# Fitting a minibinder to the acidic and oily surface of YbeY

This site on the endoribonuclease YbeY from Alphaproteobacteria posed a problem of mixed chemistry. Acidic side chains, which prefer water or a polar partner, lay beside oily patches and a proline-rich loop. A binder had to cover the nonpolar surface without leaving buried charges unpaired.

The structures and binding outcomes described here were all computed rather than measured.

Target sequence: MSGDPAQSSEPTASRLDVEVMVEESRWADTIPDASAIAERAARAAYARAAADSFDPAPPAAAELTIVLADDAAVQALNRDYRGKDTPTNVLSFATLDDETAPPPPPGEPLFLGDVILALETCTMEAAEAGKPAADHLFHLVVHGVLHCLGFDHEADAEAEEMEALETAILRDHGLPDPYAPDPHPDDQQEEAAAPSPERER

Starting minibinder, 75 residues long: MTWEEEREFRDEVLELAREIRLGSSEEAVRILKENPELREKAERVRREKEAGSIPFFPILVALILKVLEEEEARQ

Modelled complex:
């Protein structure tokens, strides 16, 4: 009863190289293994979604940067690059949204983009929802990585597809459905975190 | 910028971000003031950004530019 490890080996041929930078030390005070959780969440999202995000197949390797920061850093970016001086939990900057980026040569890594998280907002949201901060961090990283993979929530149908995928990924890792009958404020915060103004159309 | 130049630039930006401790603007500014080579690297990031030579927008580039601007405002 080995499940399907041989059939799942095709996704393991596509490697995600994750760089997690802890730029706000209080992340570790709040969530002692925050870097490992962020890396695990990013790999989970990539492993589940990459085959569906690339045609004909994912690259041999992809790269992602995750920055664990604070509200001040994220709000400044949101203000300066999005024109929105509002609190937000996560910002994602997807390289696939940049039409000027050169494609990598065959066999070279594809840079997916950057994800930055705001400690105070993420912690407050977790407390308000009655969930562990670590679980919320996992979800927000999954959300940010799916955005970098080209998933979108501008239309209701796209939002439902993206939320269903997020729920499936979290479930595979033993986490509850983040969209169960409670409000979904992170969807609204992710829209507020849209890519840099210099890359907006 | 070629792919090879882009890869080298990204690696340089990552190294710079680690060296200047971007999570604390006070410490980042102090490190730039005390380390002219790191400051020169940050200024290169600004020049490349202004020249439109960055084909993607990493968060680290934005944070480095914020620190450089803060350091200049304290002059």
């Amino acid at each position: 009863m080995s499940g399907d490890p041989a059939q799942s080996s095709e996704p393991t041929a596509s490697r995600l190289d994750v760089e997690v930078m802890v730029e706000e030390s209080r992340w570790a005070d709040t969530i002692p293994d925050a870097s490992a959780i962020a890396e695990r969440a990013a790999r989970a999202a990539y492993a589940r979604a990459a085959a569906d995000s690339f045609d004909p197949a994912p690259p041999a390797a992809a790269e992602l940067t995750i920055v664990l920061a604070d509200d001040a850093a994220v709000q400044a970016l949101n203000r300066d690059y999005r024109g929105k001086d509002t609190p937000t939990n996560v910002l994602s900057f997807a390289t696939l949204d940049d039409e000027t980026a050169p494609p990598p040569p065959p066999g070279e890594p594809l840079f997916l983009g950057d994800v930055i998280l705001a400690l105070e907002t993420c912690t407050m949201e977790a407390a308000e929802a009655g969930k562990p901060a670590a679980d919320h961090l996992f979800h927000l990283v999954v959300h940010g990585v799916l955005h970098c993979l080209g998933f979108d929530h501008e239309a209701d149908a796209e939002a439902e597809e993206m939320e269903a995928l997020e729920t499936a990924i979290l479930r595979d890792h033993g986490l509850p459905d983040p969209y169960a009958p409670d409000p979904h404020p992170d969807d609204q915060q992710e829209e507020a975190a849209a890519p840099s103004p210099e890359r907006e159309r | 910028m070629t792919w090879e130049e882009e890869r080298e630039f990204r690696d340089e930006v990552l190294e710079l971000a680690r060296e200047i401790r971007l999570g604390s603007s006070e410490e980042a500014v102090r490190i730039l003031k005390e380390n002219p080579e790191l400051r020169e690297k940050a200024e290169r990031v600004r020049r490349e950004k202004e020249a439109g030579s960055i084909p993607f927008f990493p968060i680290l580039v934005a944070l480095i530019l914020k620190v450089l601007e803060e350091e200049e405002a304290r002059q």

At the start, the binder's first helix placed Trp3 against the target's proline-rich loop and made salt bridges from Arg7 and Arg10 to target Glu63, and from Arg18 to target Glu19. On the fourth helix, Ile59 nestled among target residues including Leu77, Phe93 and Ile116. Each trial was built on, and compared with, the best design so far, called the current lead.

## Trial 1: W3R and F57S

The pair W3R and F57S underperformed in silico. Binder Trp3 had rested on target Pro104, Pro105 and Glu108, whereas arginine met Pro102 instead. In the binder loop before the fourth helix, Phe57 had grazed target Asp114, and serine touched target Phe111. Losing either aromatic side chain could have been responsible.

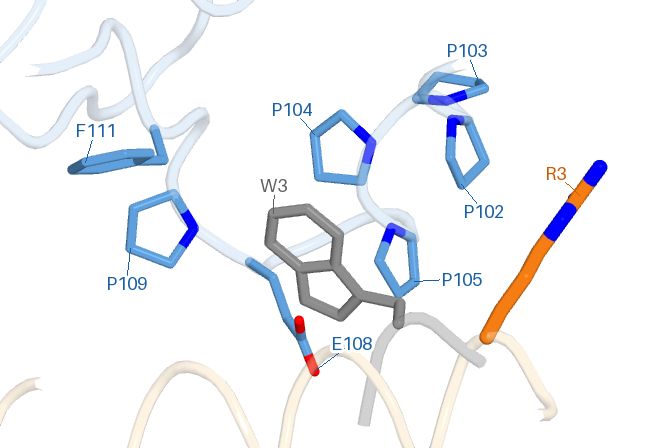
W3R beside target Pro102, Pro104, Pro105 and Glu108, with the old side chain gray, the new one orange and target residues blue. Dashes in these pictures mark polar contacts in a single prediction; some don't hold up in repeat predictions, and the text doesn't count them.

## Trial 2: W3Y

W3Y left predicted binding about the same and was not kept. Tyrosine preserved the tryptophan's contacts, reached target Pro102 and hydrogen-bonded to the backbone of target Pro109. Binder Leu22 and Gly23, however, lost backbone hydrogen bonds to target Glu23, perhaps cancelling the gain.

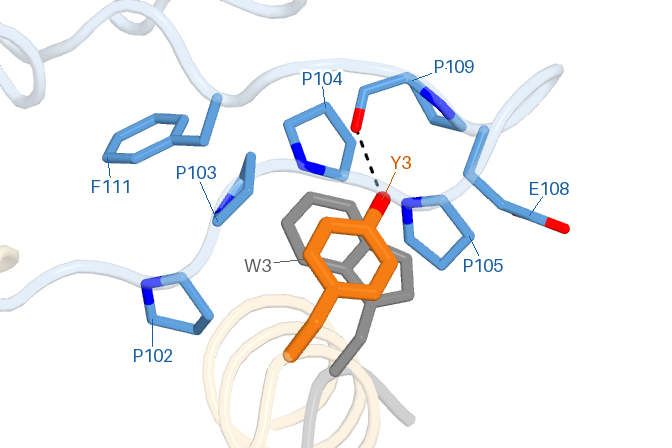
W3Y among target Pro102, Pro104, Pro105, Glu108 and Pro109.

## Trial 3: R21K

R21K made no appreciable difference in silico, so the current lead stayed. Both positively charged side chains only brushed target Glu23 from this binder loop position.

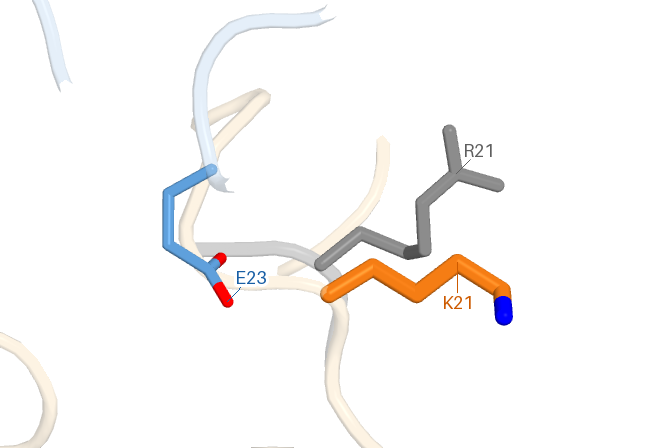
R21K near target Glu23.

## Trial 4: W3L

With W3L, the binder was predicted to bind more weakly. Leucine held on to target Pro105 and Glu108 but lost Pro104, and binder Arg7 lost its salt bridge to target Glu63. Flat aromatic rings stack well on prolines, which may explain why tyrosine could stand in for tryptophan and leucine could not.

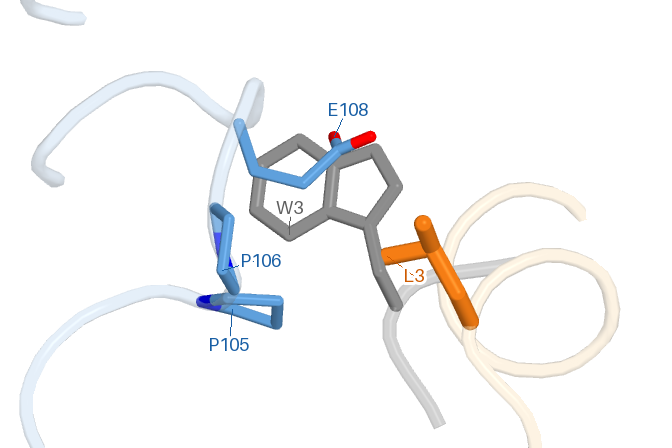
W3L near target Pro105, Pro106 and Glu108, with the old binder laid onto the new pose.

## Trial 5: P58L

P58L outperformed the starting design in silico and became the current lead. In the loop before the binder's fourth helix, Pro58 had scarcely reached target Asp114, while leucine settled against target Phe111. Covering that ring with a longer oily side chain probably helped. Meanwhile, target Met21 traded contact with binder Ala17 and Leu60 for Arg18.

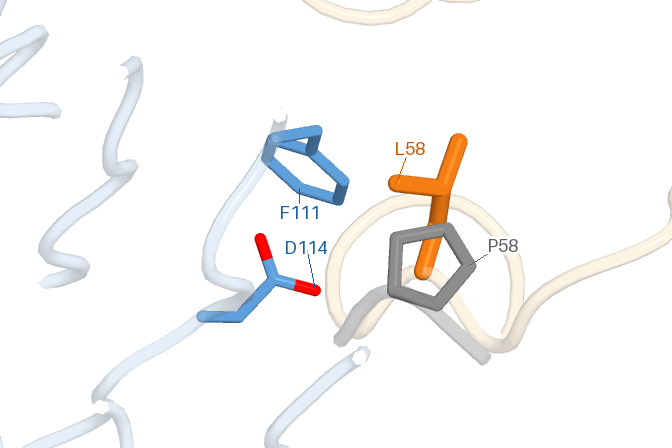
P58L with target Phe111 and Asp114.

## Trial 6: G23P and F56Y

Together, G23P and F56Y were predicted to bind far more weakly, and no reliable bound arrangement emerged. Both sat in binder loops, where the Gly23 backbone had hydrogen-bonded to target Glu23 and Phe56 had leaned on target Phe111. Proline restricts the backbone and lacks an amide hydrogen, while tyrosine adds a polar hydroxyl, so either could have interfered.

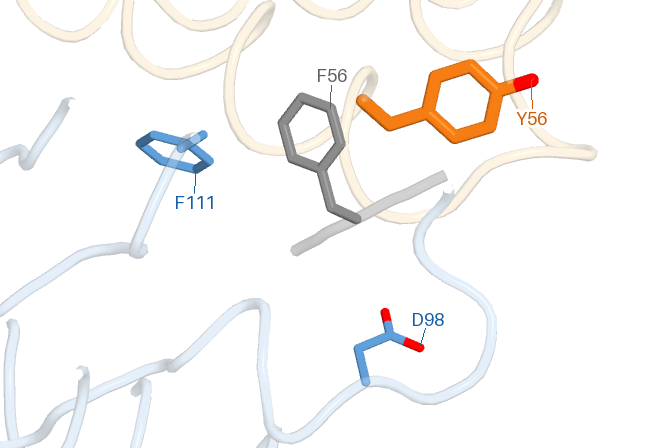
F56Y near target Asp98 and Phe111, with the variant laid onto the earlier pose.

## Trial 7: F57L

F57L underperformed the current lead in silico. Binder Phe57 had by now come to lie against target Tyr81 and Phe93, but leucine found no stable partner. The binder shifted, and its Phe56 and Leu58 left target Phe111, suggesting that the ring had helped seat the whole loop.

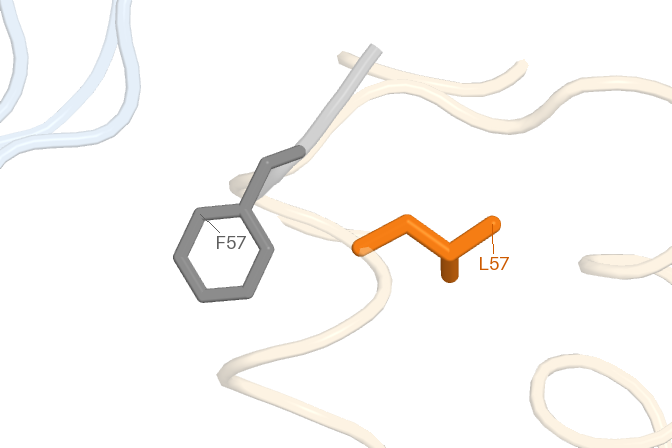
F57L with the old binder laid onto the new pose and no target residue close enough to draw.

## Trial 8: I59Y

I59Y was predicted to bind much more weakly. Binder Ile59 had fitted against target Leu77, Phe93, Asp114 and Ile116, with a backbone hydrogen bond to Asp114. Tyrosine retained only Leu77, and as the binder moved, its Phe56 and Phe57 lost their aromatic partners. The ring was probably too bulky for this spot.

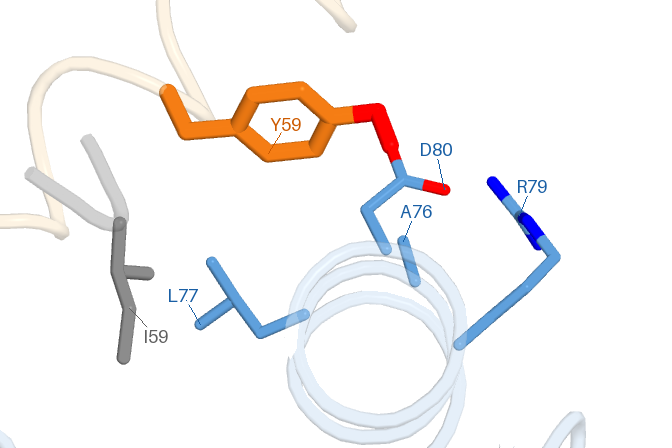
I59Y near target Ala76, Leu77, Arg79 and Asp80, with the old binder laid onto the new pose.

## Trial 9: G52A

The loop mutation G52A underperformed in silico. Neither residue made lasting contact with the target, yet binder Phe57 lost target Tyr81 and Phe93, and binder Leu58 lost target Phe111. Glycine may have allowed a backbone turn that positioned those side chains.

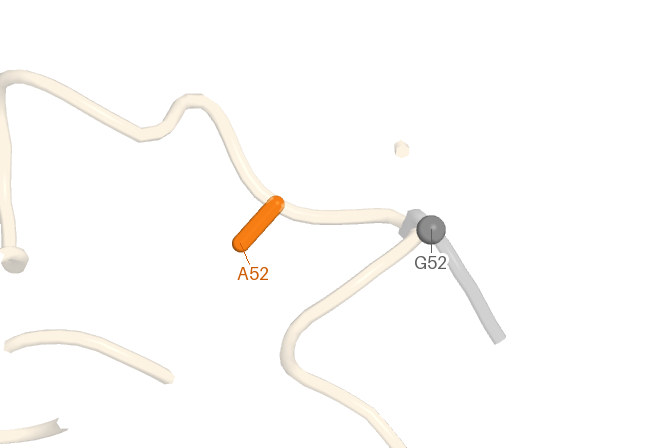
G52A with the old binder laid onto the new pose and no target residue within drawing range.

## Trial 10: L22N and A62Q

Weaker binding was predicted for L22N with A62Q. Binder loop residue 22 gave up its backbone hydrogen bond to target Glu23 and merely skimmed Val22. On the fourth helix, Ala62 had touched target Tyr81; glutamine hydrogen-bonded to it and reached target Leu77. Among other rearrangements, binder Leu63 lost target Leu77 and binder Phe56 lost target Phe111. The two mutations' effects could not be separated.

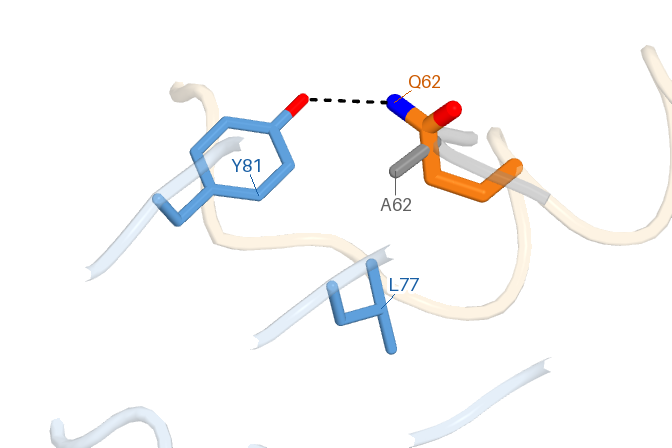
A62Q with target Leu77 and Tyr81.

## Trial 11: W3N and I59K

W3N with I59K underperformed by a wide margin in silico, yielding no trustworthy model of the complex. Asparagine removed the ring that had covered target Pro104 and Pro105, and lysine put a charge where isoleucine had met target Leu77, Phe93 and Ile116. Both were plausibly costly.

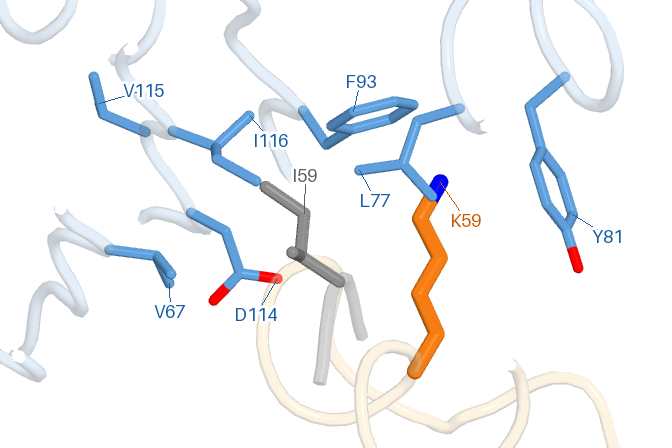
I59K among target Leu77, Phe93, Asp114 and Ile116, with the variant laid onto the earlier pose.

## Trial 12: A17F and S24D

A17F plus S24D roughly matched the current lead in silico and was not carried forward. On the first helix, phenylalanine turned alanine's glancing contact with target Met21 and Glu23 into closer packing. Binder loop residue 24 lost its backbone hydrogen bond with target Glu23, so gain and loss may have balanced.

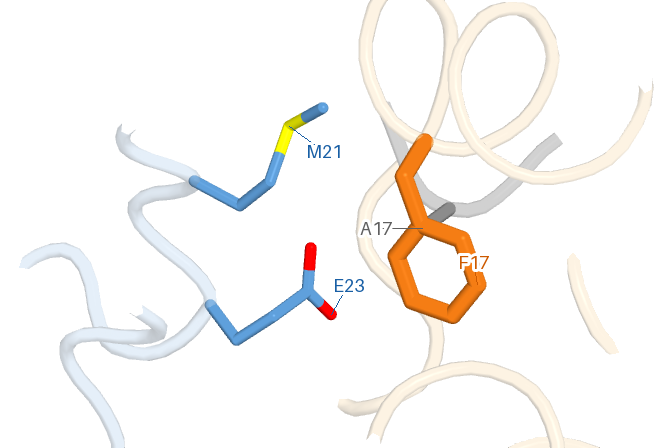
A17F beside target Met21 and Glu23.

## Trial 13: E6I

E6I was predicted to bind more tightly and joined P58L in the current lead. On the first helix, Glu6 had hardly touched target Pro102, and isoleucine had no consistent partner. Elsewhere, binder Arg7 gained a salt bridge to target Glu108, and binder Leu60 regained target Met21. The benefit seemed indirect, possibly from removing a negative charge near an acidic surface.

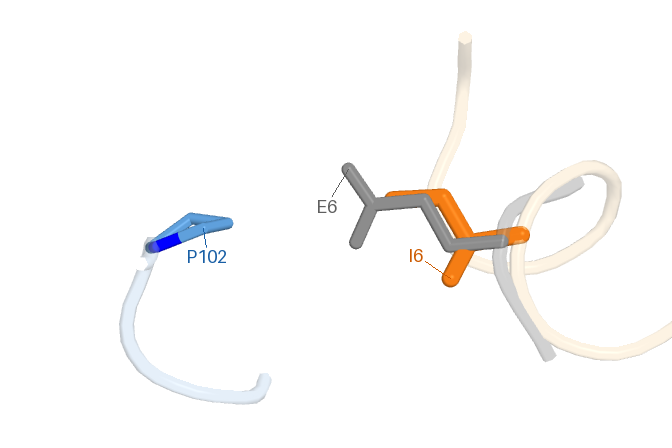
E6I near target Pro102.

## Trial 14: K49F and F57L

Combining K49F and F57L underperformed in silico. On the third helix, Phe49 reached target Tyr81 where lysine had made no steady contact, and binder Leu57 kept the old ring's partners, target Tyr81 and Phe93. Despite other gains, binder Gly23 lost its backbone hydrogen bond with target Asp70, and binder Pro55 and Phe56 lost target Pro102 and Ala101, respectively.

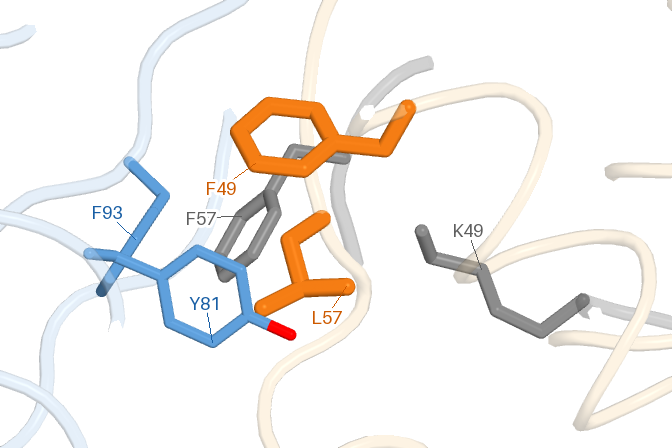
F57L and K49F with target Tyr81 and Phe93.

## Trial 15: A62K and E71A

A62K with E71A, both on the fourth helix, was predicted to bind far more weakly. Lysine kept alanine's contact with target Tyr81 and added a hydrogen bond to it, while binder position 71 had no lasting target contact in either form. The contacts did not explain the drop.

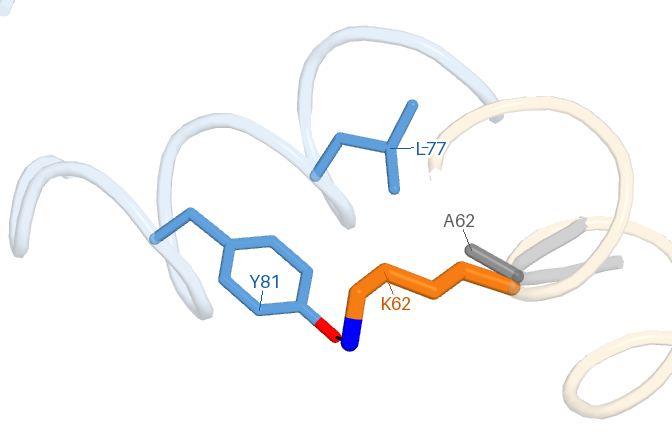
A62K beside target Leu77 and Tyr81.

## Trial 16: A62K

Alone, A62K also underperformed in silico, though less severely. Lysine lay against target Leu77 as well as Tyr81, and binder Phe57 lost target Phe93, possibly through crowding. The milder result suggested that E71A had added to the previous loss.

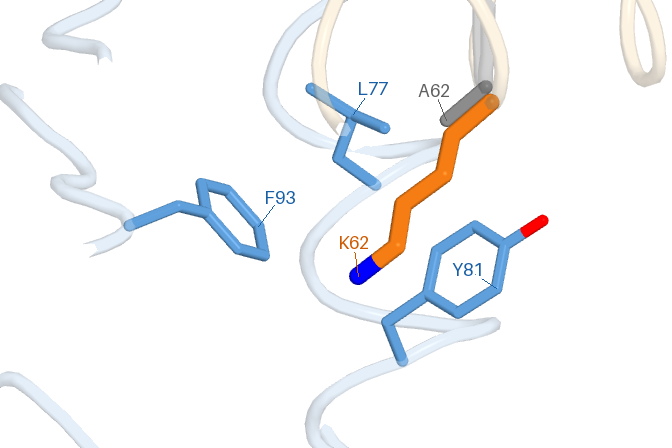
A62K with target Leu77, Tyr81 and Phe93.

## Trial 17: F57L

Repeated on the current lead, which now carried Ile6, F57L was again predicted to bind more weakly. This time leucine kept target Tyr81 and Phe93, so no lost partner explained the result. An aromatic ring may simply have fitted those rings better, consistent with every trial containing F57L.

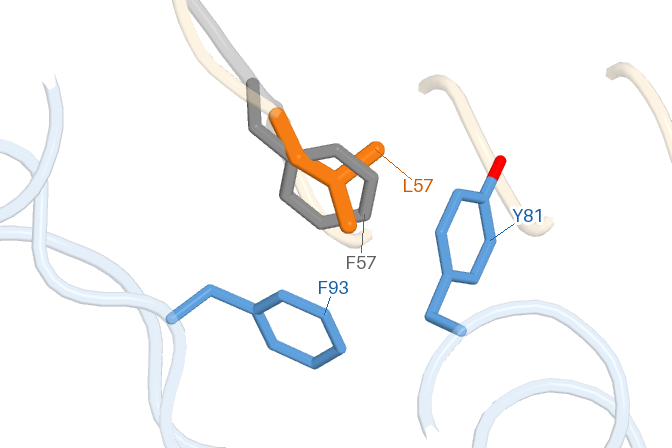
F57L against target Tyr81 and Phe93.

## Trial 18: I6Y and I59V

I6Y with I59V greatly outperformed the current lead in silico, and both were kept. Binder Tyr6 lightly touched target Phe111, where isoleucine had lacked a partner. Binder Val59 retained target Leu77, Phe93, Asp114 and Ile116 along with the backbone hydrogen bond, while binder Arg7 lost its bridge to target Glu108. The smaller valine may have fitted more comfortably, but the contacts did not account for so large a gain, and neither mutation was tested alone.

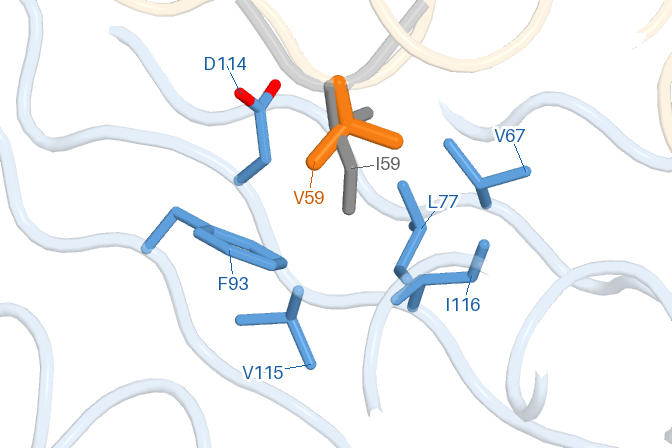
I59V among target Val67, Leu77, Phe93, Asp114, Val115 and Ile116.

## The design with E6Y, P58L and I59V

The best design came from trial 18 and was predicted to bind far more tightly than the start.

Final sequence: MTWEEYREFRDEVLELAREIRLGSSEEAVRILKENPELREKAERVRREKEAGSIPFFLVLVALILKVLEEEEARQ

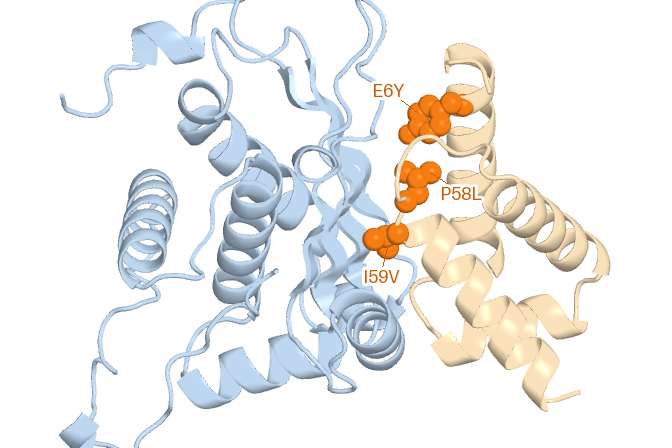
The whole final complex, with the target pale blue, the binder pale orange and the side chains of E6Y, P58L and I59V as orange spheres.

## What YbeY wants from a binder

The predictions favored a compact, branched, nonpolar residue at binder position 59, set against target Leu77, Phe93 and Ile116 with its backbone bonded to Asp114. Nearby, they favored binder Phe57 on target Tyr81 and Phe93, binder Phe56 and Leu58 on target Phe111, and a small alanine at binder position 62 against target Tyr81.

On the binder's first helix, they favored an aromatic ring at position 3 for the target's prolines and an uncharged residue at position 6. The best model also paired binder Arg7 and Arg10 with target Glu63, and binder Arg18 with target Glu19, while binder residues 23 to 25 hydrogen-bonded to target Glu24 and Asp70.

The predictions argued against a bulky ring at binder position 59, long side chains at 62, nonaromatic replacements at 3 or 57, and alanine in place of Gly52, even though that glycine had no steady contact with the target.